# Nanobody mutations against a bacterial HicB-like antitoxin

The target was a bacterial protein containing a HicB-like antitoxin domain.

Target sequence: MKTFRYPIVIEKAKYNYAAYCPDFPGCVATAKTIEEVQQQLTEALISHLENLKASNQPIPATKSQLGYIDIQIEIPAS

Starting nanobody, numbered sequentially along the chain: QVQLQESGGGLVQAGGSLRLSCAASGRTDDIFMMGWYRQAPGKERELVATIYLGGNIYYADSVRGRFTIARDNAKNTVYLQMNSLNPEDTAVYYCNAFVDEDEDTPGENYWGQGTQVTVSS

Backbone model:
Amino acid sequence: MKTFRYPIVIEKAKYNYAAYCPDFPGCVATAKTIEEVQQQLTEALISHLENLKASNQPIPATKSQLGYIDIQIEIPAS
Amino acid sequence: QVQLQESGGGLVQAGGSLRLSCAASGRTDDIFMMGWYRQAPGKERELVATIYLGGNIYYADSVRGRFTIARDNAKNTVYLQMNSLNPEDTAVYYCNAFVDEDEDTPGENYWGQGTQVTVSS
Repeated sequence: MKTFRYPIVIEKAKYNYAAYCPDFPGCVATAKTIEEVQQQLTEALISHLENLKASNQPIPATKSQLGYIDIQIEIPAS
Repeated sequence: QVQLQESGGGLVQAGGSLRLSCAASGRTDDIFMMGWYRQAPGKERELVATIYLGGNIYYADSVRGRFTIARDNAKNTVYLQMNSLNPEDTAVYYCNAFVDEDEDTPGENYWGQGTQVTVSS
């Protein structure tokens, strides 16, 4: 059993959270919570990677990393 | 439900340009992602470009710098401007949308019928 780590992007869509993986941009999932959408995307990626294995295609290493920065600016009181 | 209609395909000489359009109708404010796939004879369908609700865009390496995807939200239409075309771009191009249906329903992919792009050498 080998573990692959991929970064994901989670956005709030109209009804749910939606998520995709930059390394597999066609794999998308939705769910009501952030935790659930991560699980749904995990299942979608597993299915995709199993298809790659079945077609004798390599499982790609991630080309992405996540980074966070803190920006301080003044916001007018409303 | 969302319906997708492609247009703009055709025959073009190598080095030429085409602009594909995909008009979405139905519940179009539910769309999270729109994009383009293509399938050449004897090959698997591959993702060409996609644009997400938050504005992020993906391009396949084979088209980066030559193709541009854009979305016109007022018309619920996505475009693929294809420049510097070569014969390897010959394929049926399919519009795709991923729709956030509602709180109790998983999101779903919708596809157009496809439009042929043929690039002559």

Nothing was measured in a lab, so every structure and effect described here is a computed prediction.

## CDR3 and the target's Ala13–Asn16 loop

Round 1 applied Leu53Arg + Asp100Val + Thr105Met to the starting nanobody, the initial baseline. Leu53 had rested on target Ala13, and Thr105 had grazed target Asn16. Asp100 had packed into the target loop, hydrogen-bonding to the backbone of Lys14, Tyr15 and Asn16 and to the Asn16 side chain. Predicted binding was far weaker. No reliable pose emerged; valine's inability to replace those bonds was one possible cause.

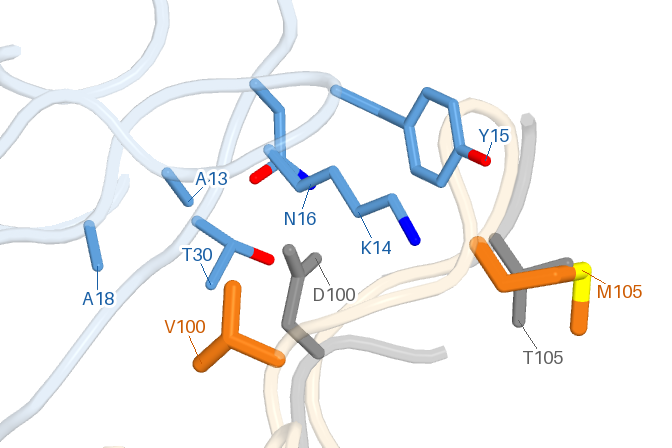
Asp100Val and Thr105Met near target Ala13 to Asn16, with old side chains gray, new ones orange and target residues blue. Throughout, dashed lines are the polar contacts of just the one model drawn; the discussion ignores those that don't recur across predictions.

Round 2 combined Tyr52Leu + Tyr58Leu + Asp100Phe. Both tyrosines had lain against target Pro25, and Tyr52 had also bonded to its backbone and touched target Tyr20. Computed binding fell sharply, leaving no dependable structure. Removing polar groups from two parts of the interface at once may have been too costly.

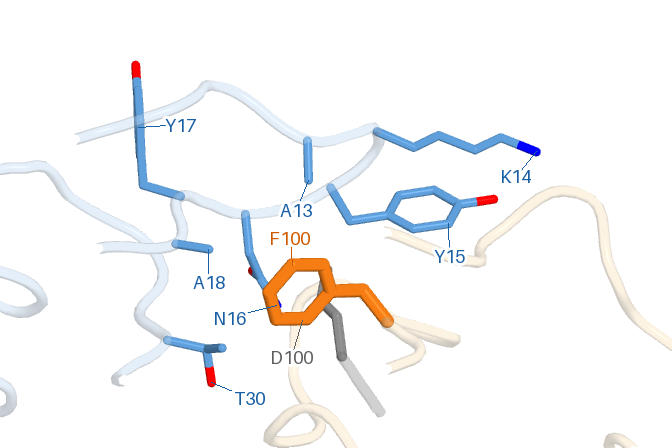
Asp100Phe beside target Ala13, Lys14, Tyr15 and Asn16.

## The surface around target Glu11, Tyr20 and Val28

Round 3 introduced Phe32Tyr + Tyr52Asp + Gly54Gln. Phe32 had sat among target Glu11, Ala18, Tyr20 and Val28, beside Tyr52's site, while the Gly54 backbone had bonded to target Glu11. The set was predicted to weaken binding. Tyr32 gained a hydrogen bond to that glutamate, but Gln54 only brushed it and Asp52 brought a probably repulsive negative charge close by. Binder Arg27 and Asp29 also lost their contacts with the target loop.

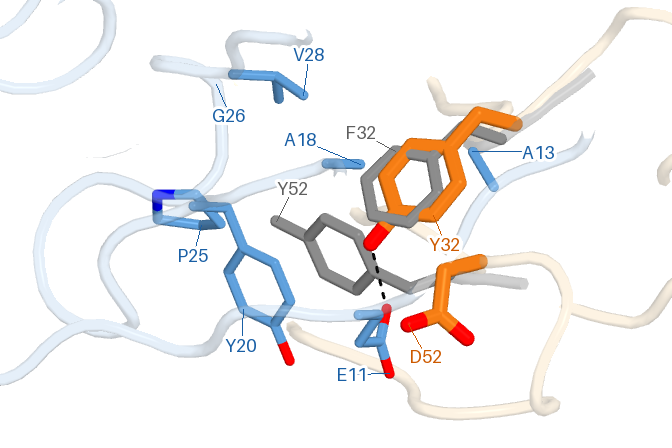
Phe32Tyr and Tyr52Asp with target Glu11, Ala18, Tyr20, Pro25 and Val28.

Round 4 tested Tyr58His + Asp102Gly + Asn109Tyr. Tyr58 had touched target Pro25, the Asp102 backbone had bonded to target Asn16, and Asn109 had lacked a steady partner. Computed binding went up, and this became the baseline. His58 and Gly102 kept the old contacts, while Tyr109 hydrogen-bonded to the backbone of target Gly26 and Val28. Tyrosine's longer reach plausibly helped, although no mutation was tested alone.

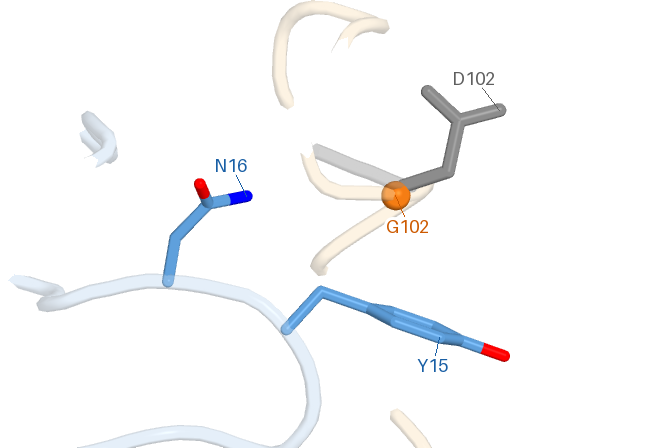
Asp102Gly next to target Tyr15 and Asn16.

## CDR3 and CDR1 near target Tyr15 and Asn16

In round 5, Thr105Asn replaced a residue that only skimmed target Asn16. Predicted binding was essentially unchanged, and the baseline stayed. Asn105 was just as peripheral, so the swap apparently had little to act on.

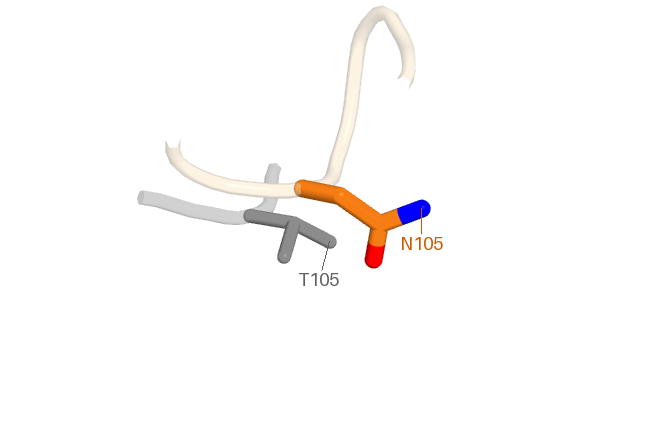
Thr105Asn, with no target residue close enough to be drawn.

Round 6 brought together Arg27Tyr + Tyr52Asp + Asp100Tyr. Arg27 had hydrogen-bonded to target Tyr15, Tyr52 had packed against target Tyr20, and Asp100 had gripped the loop. Binding was predicted to weaken greatly, and the complex could not be placed with confidence. Charge at position 52 and bulk at position 100 were both plausible, inseparable causes.

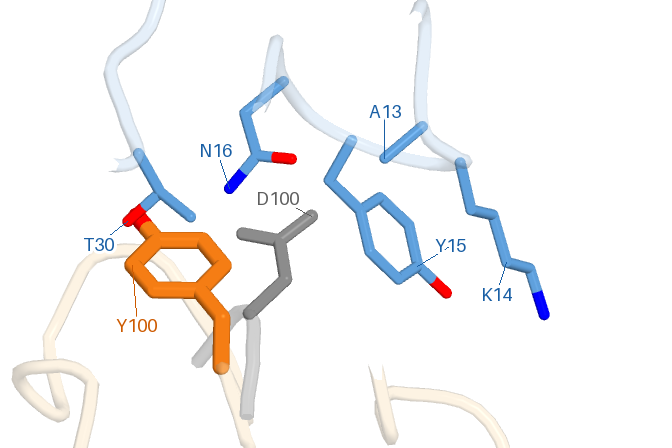
Asp100Tyr alongside target Ala13, Lys14, Tyr15 and Asn16.

Round 7 made the single mutation Glu103Pro, where the glutamate had leaned on target Tyr15. Predicted binding was stronger, so the proline was carried forward. It kept that contact, although binder Asp29 and Asp30 stopped packing on target Lys14. The contacts did not explain the gain; proline may have stiffened CDR3 in a suitable shape while offering a ring that sits well against tyrosine.

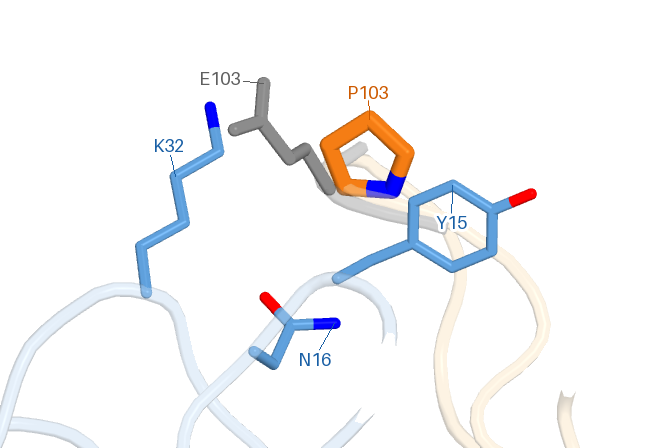
Glu103Pro with target Tyr15, Asn16 and Lys32.

## CDR2 and the target's Glu11 strand

Round 8 tried Gly54Asn + Asn56Val + Glu101Asp. Gly54 had bonded through its backbone to target Glu11, Asn56 had bonded to target Tyr20, and Glu101 had hardly reached target Tyr15. Computed binding went down, and the set was dropped. Asn54 still bonded to the glutamate and Asp101 remained marginal, but Val56 only grazed target Tyr20. That lost hydrogen bond, which a valine side chain cannot make, was the likeliest cost.

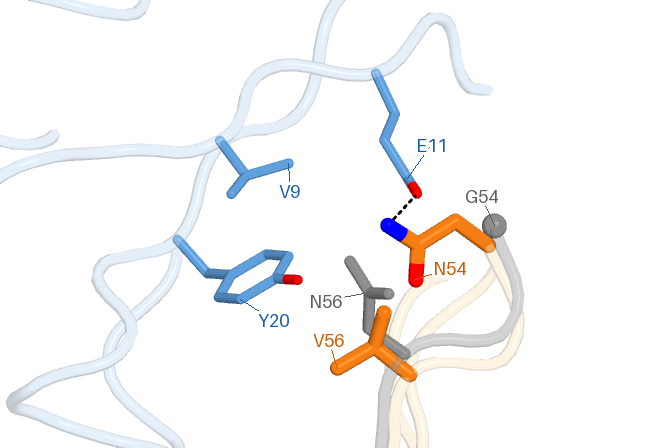
Gly54Asn and Asn56Val near target Val9, Glu11 and Tyr20.

Round 9 paired Gly54Tyr + Asp100Ser, altering the glycine bonded to target Glu11 and the aspartate holding the target loop. Computed binding stayed about level, and the baseline was retained. Ser100 made no steady contact, but Tyr54 packed on target Glu11 and bonded to the backbone of target Lys12. Binder Phe32 shifted toward target Ala13 and Thr30. These new contacts may have offset the losses, so Asp100 was not indispensable in every setting.

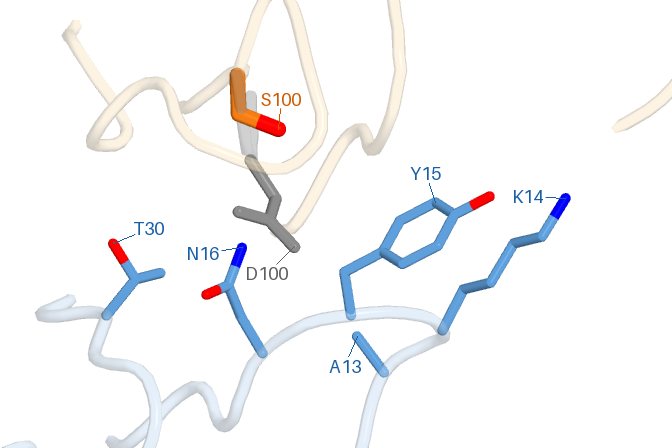
Asp100Ser with target Ala13, Lys14, Tyr15, Asn16 and Thr30.

## The central aromatics and their surroundings

Round 10 consisted of Phe32Gly + Tyr52Asp + Gly102Arg. Phe32 and Tyr52 had both pressed on target Tyr20, with Tyr52 now also bonding to the backbone of target Gly26. Gly102 had held its backbone bond to target Asn16. Predicted binding dropped steeply, with no trustworthy pose. Stripping out both rings probably removed much of the central packing.

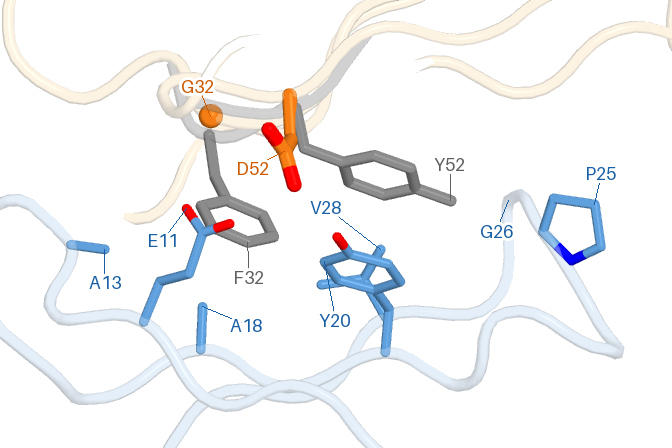
Phe32Gly and Tyr52Asp laid onto the earlier design's pose, with target Glu11, Ala18, Tyr20, Gly26 and Val28.

In round 11, Thr105Glu put a charge on a residue that by then had no steady target contact. It made no real difference to computed binding and was not kept. Glu105 merely brushed target Asn16, and binder Arg27 lost its bond to target Tyr15, suggesting that neither position carried much weight.

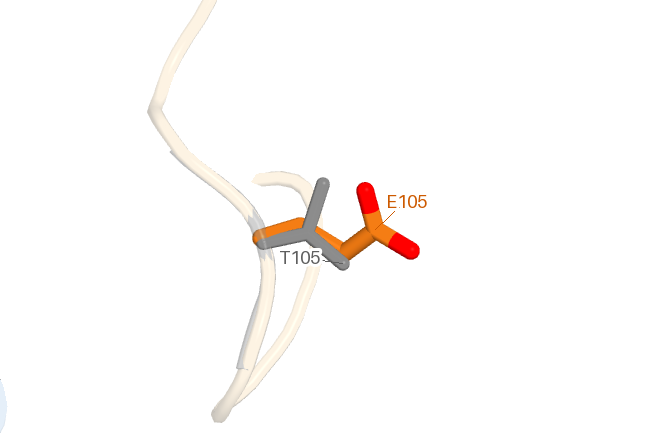
Thr105Glu, with no target residue within drawing range.

Round 12 changed CDR1 with Asp30Gly + Met34Tyr. Asp30 had begun with a salt bridge to target Lys14 but now only skirted that residue and Tyr15; Met34 had no steady contact. The pair was predicted to strengthen binding and became the baseline. Neither new residue engaged the target much. Instead, binder Asp29 regained its packing on target Lys14 and binder Met33 settled on target Val28, while Arg27 lost its bond. The benefit was probably indirect, through the shape of CDR1, and could not be assigned to either mutation.

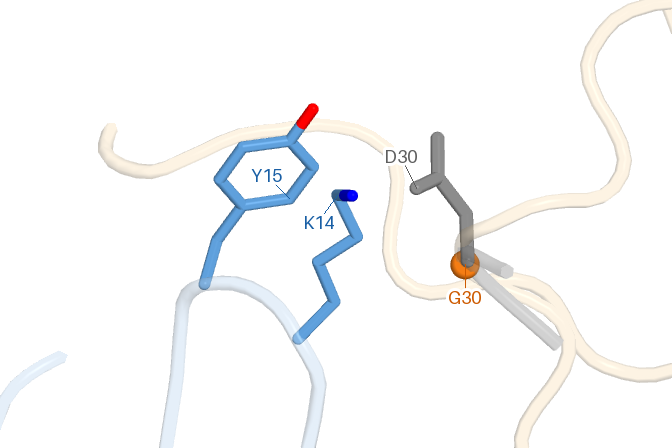
Asp30Gly beside target Lys14 and Tyr15.

Round 13 examined Phe32Asp + Met33Tyr + His58Ala. Phe32 had filled its usual site, Met33 had covered target Gly26 and Val28, and His58 had touched target Pro25. Predicted binding was much weaker. Tyr33 and Ala58 kept those partners, whereas Asp32 barely reached target Ala13, Ala18 and Thr30. A short, charged side chain on a largely nonpolar patch was the most likely problem.

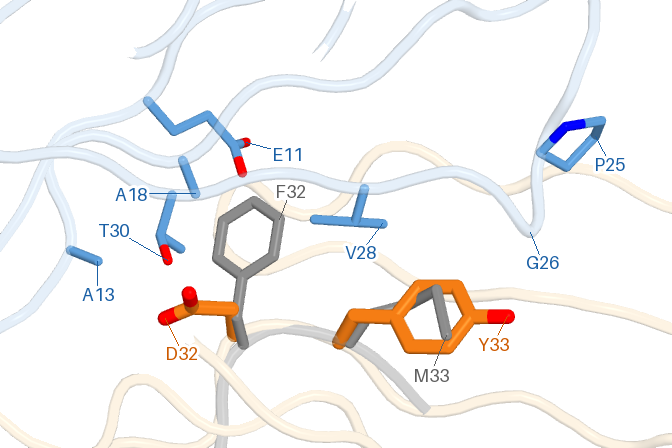
Phe32Asp and Met33Tyr with target Ala13, Ala18, Gly26, Val28 and Thr30.

Round 14 tested Tyr52Trp alone, replacing the ring that packed on target Tyr20 and bonded to the backbone of target Gly26. Computed binding went down markedly. Trp52 packed on target Tyr20 and Pro25 but lacked the hydrogen bond, and binder Met33 came away from target Gly26 and Val28. Aromatic character was evidently not enough: tyrosine's size and hydroxyl both seemed to suit this site.

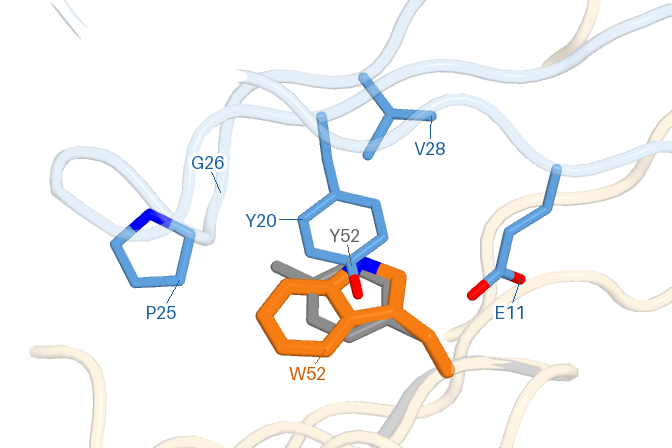
Tyr52Trp among target Glu11, Tyr20, Pro25, Gly26 and Val28.

## Phe32, CDR3 and the target loop

Round 15 joined Phe32Asn + Gly102Tyr, changing the central phenylalanine and the glycine bonded to target Asn16. The result was far weaker predicted binding. Asn32 touched only target Ala18, Tyr102 had no stable partner, and binder Asp100 lost its bonds to the backbone of target Lys14 and Tyr15. Both the central packing and the loop's fit appeared to suffer.

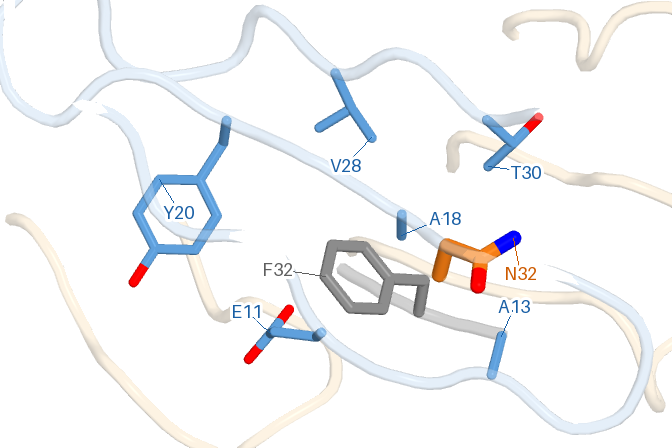
Phe32Asn with target Glu11, Ala18, Tyr20 and Val28.

Round 16 made Asp100Gln, exchanging the aspartate bonded to target Lys14, Tyr15 and Asn16 for a longer, neutral residue. This was predicted to weaken binding. Gln100 packed on target Tyr15 and Asn16 without hydrogen bonds. Binder Gly102 and Gly107 also lost their backbone bonds to the target, and Asp29 its salt bridge, although Pro103 gained a backbone bond. A compact carboxylate probably suited the loop's backbone NH groups better, and unlike in round 9, no second mutation could compensate.

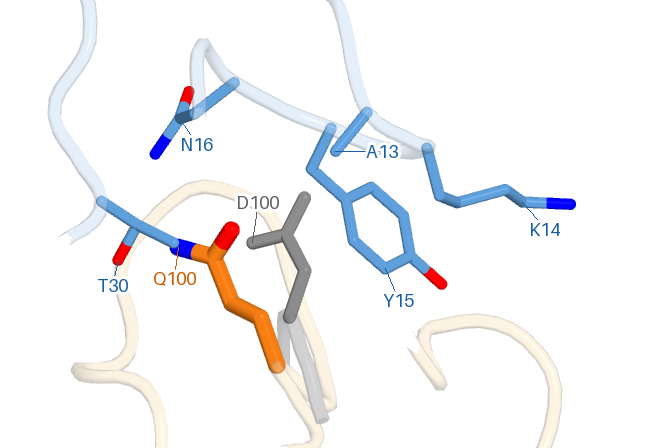
Asp100Gln beside target Ala13, Lys14, Tyr15 and Asn16.

## The whole interface

The best design came from round 12 and carried Asp30Gly + Met34Tyr + Tyr58His + Asp102Gly + Glu103Pro + Asn109Tyr. Its predicted binding was far stronger than the starting nanobody's, with a confidently modelled interface.

Final sequence: QVQLQESGGGLVQAGGSLRLSCAASGRTDGIFMYGWYRQAPGKERELVATIYLGGNIHYADSVRGRFTIARDNAKNTVYLQMNSLNPEDTAVYYCNAFVDEGPDTPGEYYWGQGTQVTVSS

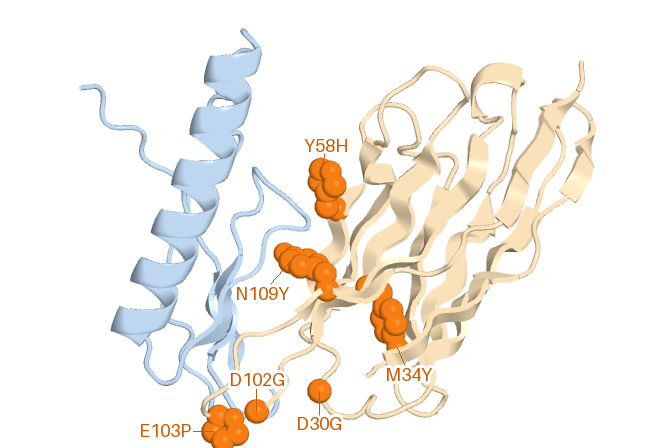
The final complex, with the target pale blue, the binder pale orange and side chains that differ from the start shown as orange spheres.

The predictions favored an aromatic center: binder Phe32 on target Glu11, Ala18, Tyr20 and Val28, with binder Tyr52 beside it bonding to the target backbone. Binder Met33 and the unmutated Phe98 extended the nonpolar cover over target Val28. At the target's Ala13–Asn16 loop, they favored a short hydrogen-bond acceptor, Asp100, supported by Gly102 and Pro103.

Around that center, the preferred design used binder Asn56 to bond to target Tyr20 and Tyr109 to reach the backbone of target Gly26 and Val28. Binder Asp29, Asp61 and Asp104 formed salt bridges with target Lys14, Lys63 and Lys32, respectively, though their value was never isolated. Position 105 tolerated both polar replacements tried alone.

The predictions argued against tryptophan at binder position 52 and glutamine at 100. On the weaker evidence of combined mutations, they also disfavored small or charged residues at 32, valine at 56, bulky residues at 102, hydrophobic or aromatic residues at 100, and a negative charge at 52 near target Glu11.